A phenylalanine on a β-strand marks this site on the Saccharomycetales 25S rRNA adenine-N(1) methyltransferase, lying among aromatic and aliphatic side chains that face a 113-residue nanobody. All structures here are computed, and every verdict on binding is a prediction from the modelled interface, not a measurement.

Target sequence: MILQQDFMKRDLPKSDKEKYNLISCSLVLNFVPSHEERGQMLKRITQFLKKPVASIDKSQQLRLLSSLFLVLPLPCVTNSRYLDKEHLQKIMKSLGFTQTFYHEAKKVAYWIFDWDGKIQRNASFTKKELHSGSNRNNFCITL

Starting nanobody: DVQLQASGGGSVQAGGSLRLSCVASQNKEPFFSVGWYRQVPGSQRERVALIVDGVPFYAGSVEGRFTISRDNAKNSIYLQMNNLKPEDSAVYYCRAINNNDYWGQGTQVTVSS

Backbone model:
């Protein structure tokens, strides 16, 4: 697991050997104070993932999927003015990620997103109120 | 280097149970993710059950019937398969991920109706 500030300053991978099939972003995004930096962190993760390979595997080197394991406090998607589960899926889909597993615990939510292998350059999401209410938090992700 | 040895496959009638085991040879670094995949001839390998950072995930087709577990003391990963169906027939492969990505050699599961 990599600290947020180390990850954002890390040199981009120079080769496939410096990339990963699975990256964890577990309770990291919620400590990033800027909603734009949250989006940029998610976008930067695609630079560290290997391209998925669809092939008939005759060896033990098959790499079918490249994935993100994401963990957020549950209120970030159940009690926010600016984010819910559907909106998170839209943001992630714009980056080439498809939600393939979801698990909800009492205080946290867990996702596995599979990446399509394409670096997305034109994704854009602005701050937009999705749900009103004085008791809702302001957790937000923009690109 | 780590080697994964899968076992526990075999033939069973529909409705039966099997328990798959996967033993890691040498593990100086803990695995962040472990899991079981399956493959039928002519198809891509699919995820059956995973543990990622202690959180279990299951494919919808096996949820409620299969249970993934691990025993760190024995460097072992298990898949308990209950109420087996003919469509569960496949070669099952274990996988373990830390900074490296390791696969087992596979174990055949055959479920007859």
């Amino acid at each position: 697991m990599i600290l947020q500030q180390d990850f954002m300053k890390r040199d981009l991978p120079k080769s496939d050997k410096e990339k990963y099939n699975l990256i964890s972003c577990s309770l990291v995004l919620n400590f990033v104070p800027s909603h734009e930096e949250r989006g940029q962190m998610l976008k930067r993760i695609t630079q560290f993932l290997k391209k998925p390979v669809a092939s008939i595997d005759k060896s033990q080197q098959l790499r079918l999927l490249s994935s993100l394991f994401l963990v957020l406090p549950l209120p970030c998607v159940t009690n926010s003015r600016y984010l819910d589960k559907e909106h998170l899926q839209k943001i992630m889909k714009s980056l080439g990620f498809t939600q393939t597993f979801y698990h909800e615990a009492k205080k946290v939510a867990y996702w596995i997103f599979d990446w399509d292998g394409k670096i997305q350059r034109n994704a854009s999401f602005t701050k937009k109120e999705l749900h009103s209410g004085s008791n809702r938090n302001n957790f937000c992700i923009t690109l | 280097d780590v080697q994964l040895q899968a076992s526990g496959g075999g033939s069973v009638q529909a409705g039966g149970s099997l328990r798959l085991s996967c033993v890691a040879s040498q593990n100086k670094e803990p695995f962040f993710s472990v899991g079981w995949y399956r493959q039928v001839p002519g198809s891509q390998r699919e995820r059956v059950a995973l543990i990622v950072d202690g959180v279990p995930f299951y494919a919808g087709s096996v949820e409620g019937r299969f249970t993934i577990s691990r025993d760190n003391a024995k460097n072992s990963i298990y898949l308990q398969m209950n109420n087996l169906k003919p469509e569960d027939s496949a070669v099952y492969y274990c996988r373990a991920i830390n900074n490296n990505d390791y696969w087992g050699q596979g174990t055949q599961v055959t479920v007859s109706s």

Numbering is sequential along each chain, not by antibody convention, and residues are the binder's unless labelled as target. Initially, CDR1 Phe32 and CDR2 Val52, Asp53 and Phe57 surround target Phe69. Phe57 also meets target Phe101, His103, Tyr110 and Ile112, while framework Arg47 forms a salt bridge with target Asp114.

## Trial 1

The pair p.Phe32His/p.Phe57Val is predicted to leave the binder holding the target less tightly. His32 trades target Leu22, Ser24 and Phe69 for target Ile2, Val57 loses target His103 and Tyr110, and the pose shifts. Reduced hydrophobic coverage at either position could be responsible.

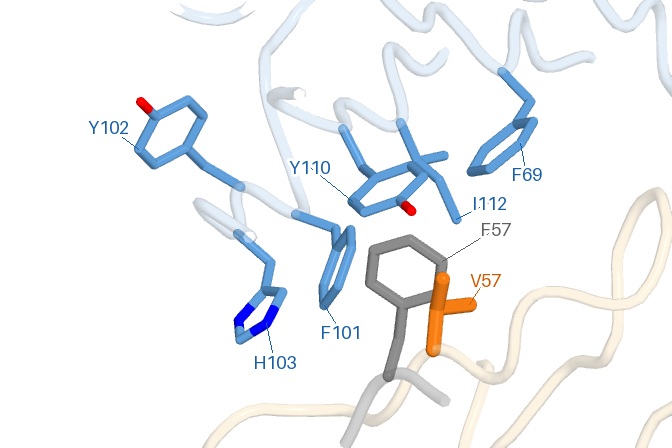
Mutation p.Phe57Val (old side chain gray, new orange) with target Phe69, Phe101, His103 and Tyr110 (blue). The close-ups each come from a single predicted structure, whose polar contacts are dashed; the text goes by what most predictions agree on, which may be fewer bonds.

## Trial 2

Applying p.Leu50Lys/p.Asp53Glu/p.Phe57Leu/p.Arg95Lys yields a far looser predicted binder. No reliable pose emerges. Plausible causes are the missing Phe57 ring and a charge at CDR2 position 50, beside hydrophobic target Phe101 and Ile112.

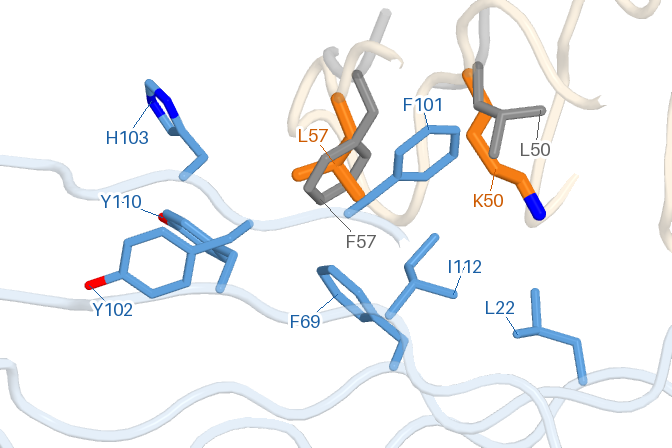
Mutations p.Phe57Leu/p.Leu50Lys with target Phe69, Phe101 and Ile112.

## Trial 3

Carrying p.Phe32Gln/p.Val55Met/p.Phe57Trp/p.Arg95Ser, the modelled complex appears far less stable than the current lead. The binder cannot be placed with confidence. Polar glutamine may suit target Leu22 and Phe69 poorly, and the enlarged CDR2 residues may crowd target Tyr110.

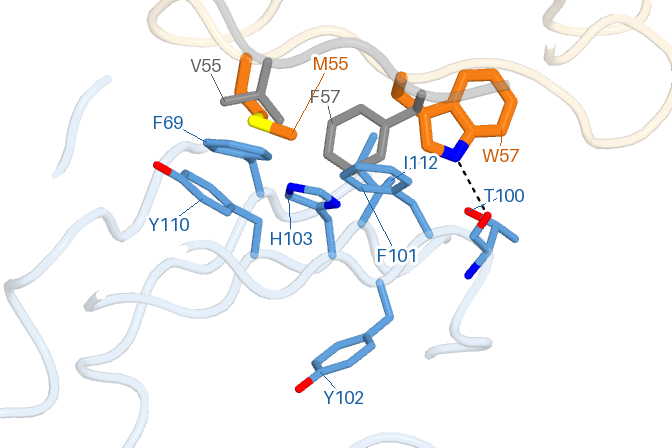
Mutations p.Phe57Trp/p.Val55Met with target Phe69, His103 and Tyr110.

## Trial 4

In a word, the prediction for p.Ile97Ser is better. This CDR3 position gives up its marginal contact with target Leu22. Elsewhere, Leu50 settles against target Phe101 and Phe57 reaches target Tyr102 and Trp111, although Phe32 leaves target Phe69. The benefit therefore seems indirect, and Ser97 is carried forward.

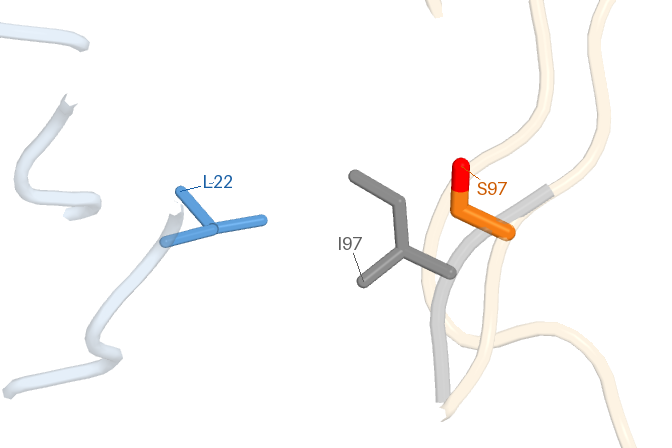
Mutation p.Ile97Ser with target Leu22.

## Trial 5

With p.Leu50Ala/p.Asp53Glu, predicted target engagement is greatly reduced relative to the current lead. No dependable pose is available to explain this, though alanine is probably too short to replace Leu50 against target Phe101.

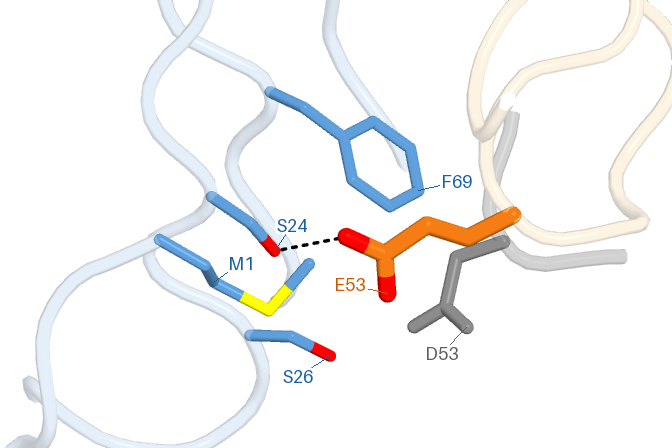
Mutation p.Asp53Glu with target Ser24, Ser26 and Phe69.

## Trial 6

Binding is computed for p.Leu50Val, which hurts it severely. Whereas leucine rests against target Phe101, valine only grazes target Phe101 and Ile112. Arg47 also loses target Leu65, and Phe57 loses target Trp111. Hydrophobicity alone seems insufficient at position 50, where the side chain must also reach the target's surface.

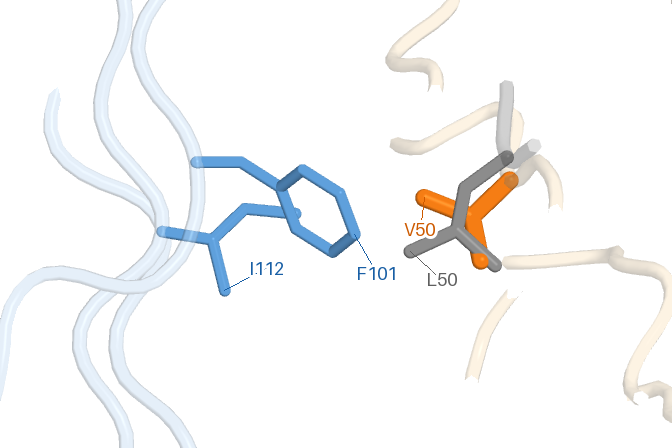
Mutation p.Leu50Val with target Phe101 and Ile112.

## Trial 7

The pair p.Tyr58Phe/p.Asp101Asn is expected to leave the binder gripping more tightly. CDR2 position 58 skims target Phe101 with or without its hydroxyl. In CDR3, Asn101 brushes target Asn21, whereas Asp101 has no persistent contact in the current lead. These small differences do not explain the gain. Both mutations are kept.

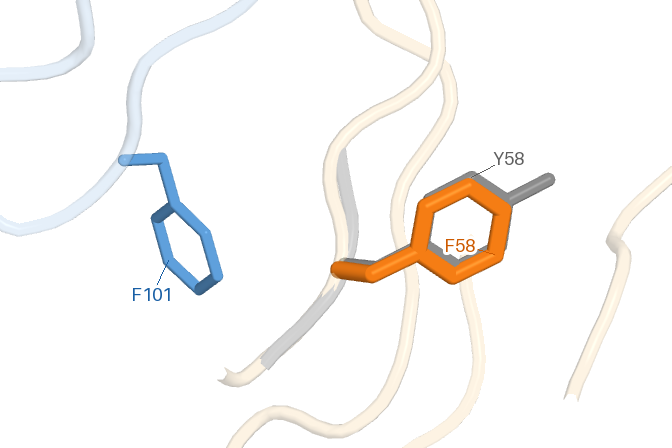
Mutation p.Tyr58Phe with target Phe101.

## Trial 8

Introducing p.Leu50Gly/p.Ala59His yields a much looser predicted binder. Its placement is uncertain. Glycine removes the side chain lying against target Phe101, consistent with a need for reach, while histidine adds bulk where Ala59 only grazes that ring.

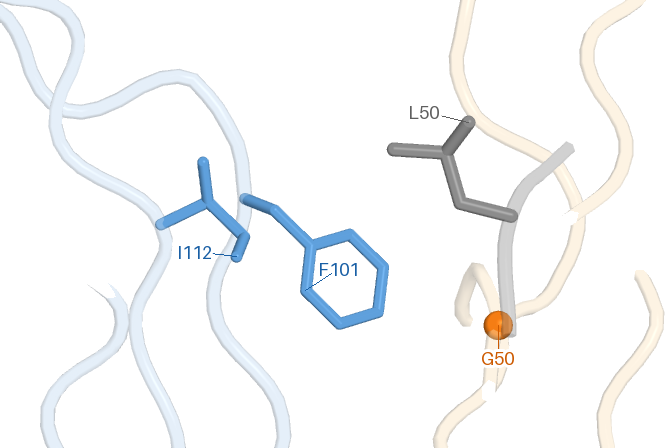
Mutation p.Leu50Gly with target Phe101 and Ile112.

## Trial 9

With p.Val55Leu/p.Asn101Met, the modelled complex appears much less stable than the current lead. Leu55 exchanges target His103 for target Val71, and Met101 lies against target Asn21. Arg47 gains a hydrogen bond to target Thr100 but loses target Leu65, while Asp53 and Phe57 lose target Phe69 and Tyr102, respectively. The new contacts may come at the expense of neighbouring packing.

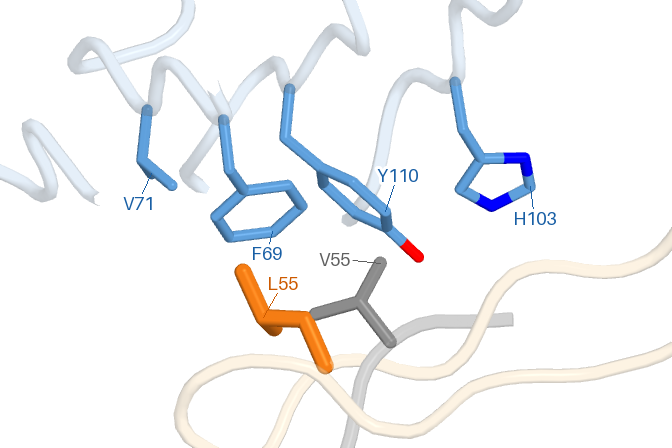
Mutation p.Val55Leu with target Phe69, Val71, His103 and Tyr110.

## Trial 10

The computed verdict on p.Phe32Leu/p.Leu50Phe/p.Asp53Glu/p.Ser97Ile is, in short, better. Phe50 spans target Phe101 and Ile112, and the longer Glu53 hydrogen-bonds to target Ser24 while retaining target Phe69. Leu32 exchanges target Ser24 and Phe69 for target Met1, and shares target Leu22 with Val52 and the restored Ile97. Asn99 meets target Tyr20 and Asn101 hydrogen-bonds to target Asn21, although some framework contacts lapse and Val55 leaves target His103. Broader hydrophobic coverage may explain the gain, but no mutation can be credited alone. All four are carried forward.

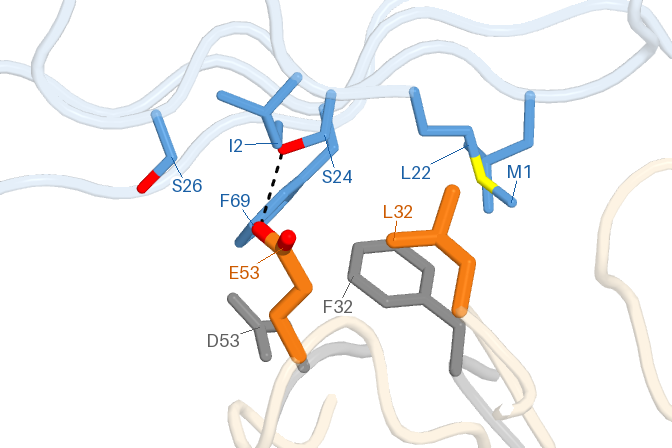
Mutations p.Phe32Leu/p.Asp53Glu with target Met1, Leu22, Ser24 and Phe69.

## Trial 11

Under p.Leu32Lys/p.Phe50Tyr/p.Val55Tyr/p.Asn99Arg, predicted engagement falls far below that of the current lead. Lys32 abandons target Met1 and Leu22, nonpolar partners probably ill suited to a charge. Arg99 scarcely reaches target Tyr20, and Phe57 loses target His103, although both new tyrosines preserve their predecessors' contacts.

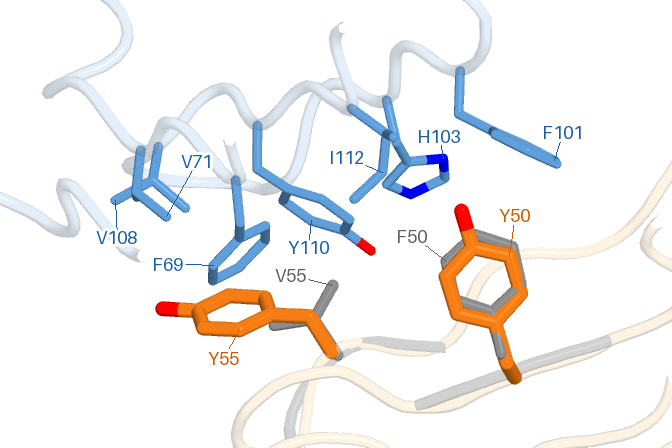
Mutations p.Val55Tyr/p.Phe50Tyr with target Phe69, Val71, Phe101 and Tyr110.

## Trial 12

Binding is modelled for p.Leu32Tyr/p.Val55Ile/p.Ile97Phe/p.Asn101Glu, which weakens it greatly. Tyr32 and Val52 lose target Leu22, Glu101 lacks the hydrogen bond to target Asn21, and Asn99 leaves target Tyr20. Added contacts, including Ile55 with target His103 and Phe97 with target Asn21, apparently cannot compensate.

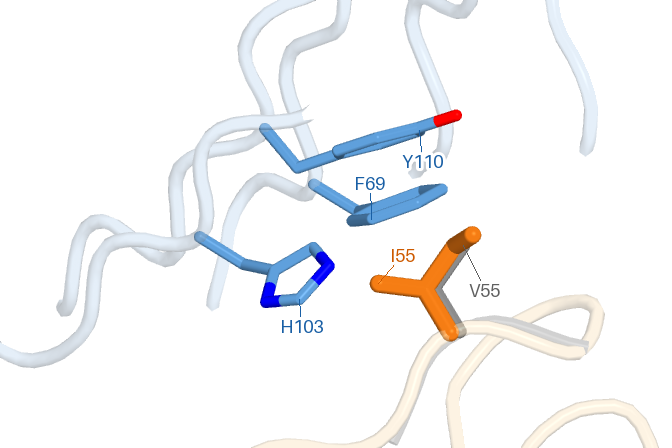
Mutation p.Val55Ile with target Phe69, His103 and Tyr110.

## Trial 13

The set p.Ser33Arg/p.Phe50Trp/p.Val52Pro/p.Val55Ile is predicted to leave the binder far less tightly attached. No trustworthy pose results. Proline might distort CDR2 where Val52 meets target Leu22 and Phe69, and arginine or tryptophan might overcrowd the interface.

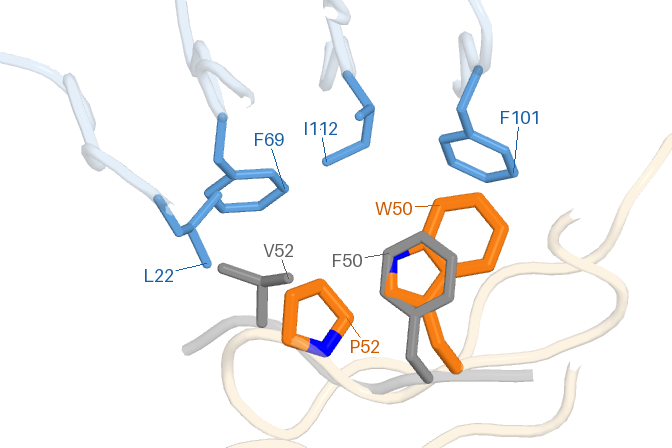
Mutations p.Phe50Trp/p.Val52Pro with target Leu22, Phe69, Phe101 and Ile112.

## Trial 14

Applying p.Phe50Trp/p.Phe57Leu gives a far weaker predicted binder. Trp50 keeps target Phe101 but loses target Ile112. Leu57 retains only target Ile112, surrendering target Phe69, Phe101, His103 and Tyr110, which suggests that a flat phenyl ring fits this aromatic cluster better than a branched chain.

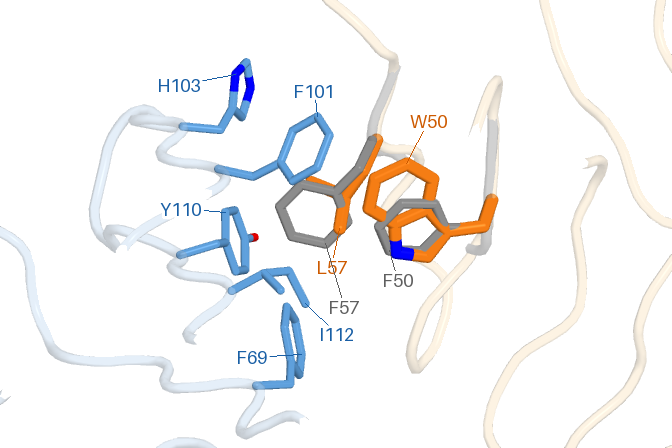
Mutations p.Phe57Leu/p.Phe50Trp with target Phe69, Phe101, Tyr110 and Ile112.

## Trial 15

Bearing p.Phe50Tyr/p.Phe58Leu/p.Arg95Leu/p.Asn98His, the computed complex appears far less stable than the current lead. Tyr50 and Leu58 keep the existing contacts, but CDR3 positions 95 and 98 lose their faint ones. Phe57 and Asn99 part from target His103 and Tyr20, respectively. Both losses also accompany Tyr50 in trial 11, hinting that its hydroxyl is poorly accommodated.

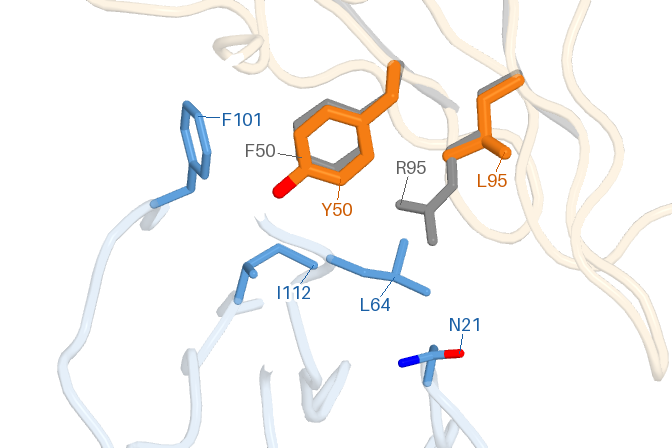
Mutations p.Phe50Tyr/p.Arg95Leu with target Asn21, Leu64, Phe101 and Ile112.

## Trial 16

Summed up, the prediction for p.Phe50Ile is roughly neutral. Ile50 holds target Phe101 without target Ile112, Val52 loses target Leu22, and Leu32 gains target Ile2 and Ser24. Aromaticity thus seems dispensable at position 50. The current lead keeps Phe50.

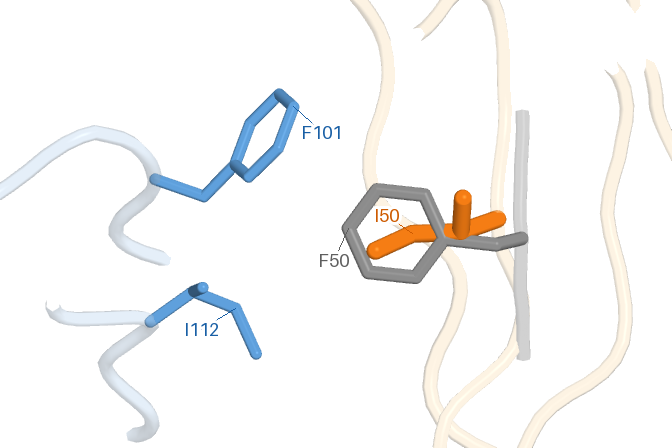
Mutation p.Phe50Ile with target Phe101 and Ile112.

## Trial 17

With p.Phe50Gly/p.Phe57Ile/p.Phe58Tyr/p.Arg95His, modelled engagement is sharply reduced. Gly50 makes no lasting contact, and Ile57 keeps only target Phe101. The binder shifts, and CDR3 loses target Tyr20 and the hydrogen bond to target Asn21. Removing the rings at 50 and 57 plausibly undermines the hydrophobic core of the interface.

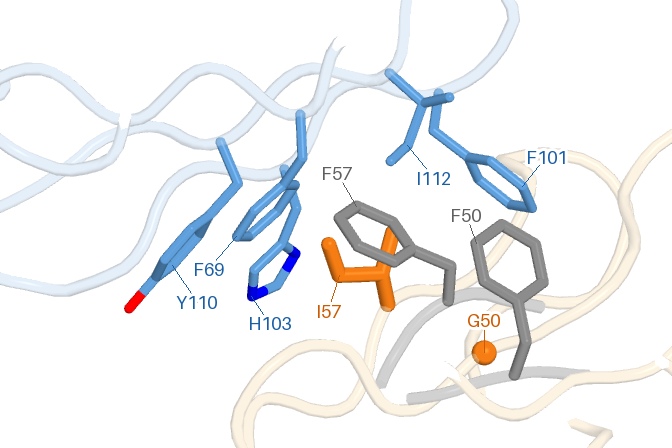
Mutations p.Phe57Ile/p.Phe50Gly with target Phe69, Phe101, Tyr110 and Ile112.

## Trial 18

Binding is computed for p.Glu53Asp/p.Asn99Ala, which neither helps nor hurts appreciably. Asp53 stays against target Phe69 without the hydrogen bond to target Ser24, and Ala99 only grazes target Tyr20. The lost interactions may be minor, or offset as Leu32 gains target Ser24 and Gln44 gains target Arg63. Neither mutation is kept.

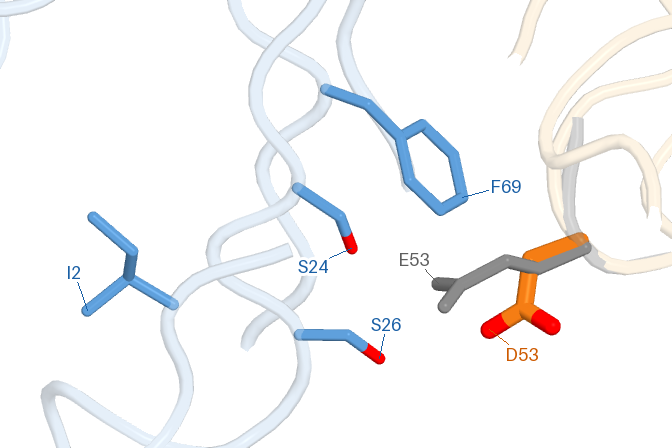
Mutation p.Glu53Asp with target Ser24, Ser26 and Phe69.

## What the predictions favor

The best design comes from trial 10 and is predicted to bind far better than the start, with a confidently modelled interface. Its net changes are p.Phe32Leu/p.Leu50Phe/p.Asp53Glu/p.Tyr58Phe/p.Asp101Asn.

Final sequence: DVQLQASGGGSVQAGGSLRLSCVASQNKEPFLSVGWYRQVPGSQRERVAFIVEGVPFFAGSVEGRFTISRDNAKNSIYLQMNNLKPEDSAVYYCRAINNNNYWGQGTQVTVSS

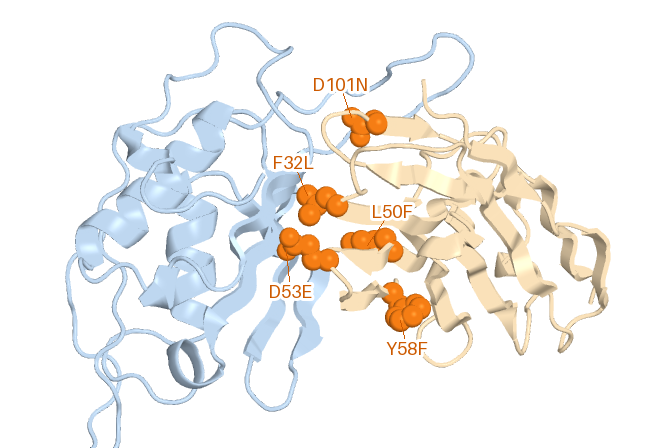
The final complex, with the target pale blue, the binder pale orange and side chains differing from the start as orange spheres.

The predictions favor a hydrophobic CDR2 covering target Phe69, Phe101, Tyr110 and Ile112. Position 50 calls for a nonpolar side chain that reaches target Phe101, with phenylalanine and isoleucine comparable and leucine serving in earlier leads. Phe57 and compact Val55 seem worth preserving: every variant replacing either fares worse, though always alongside other mutations.

Around this core, the favored design places Leu32, Val52 and Ile97 against target Leu22, neutral Asn101 beside target Asn21, and Arg47 opposite target Asp114. Positions 53 and 99 appear more forgiving. The predictions most directly disfavor shortening position 50 to valine. Combined mutations also caution against tiny, charged or larger aromatic residues there, polar residues at 32, and extra bulk at 55.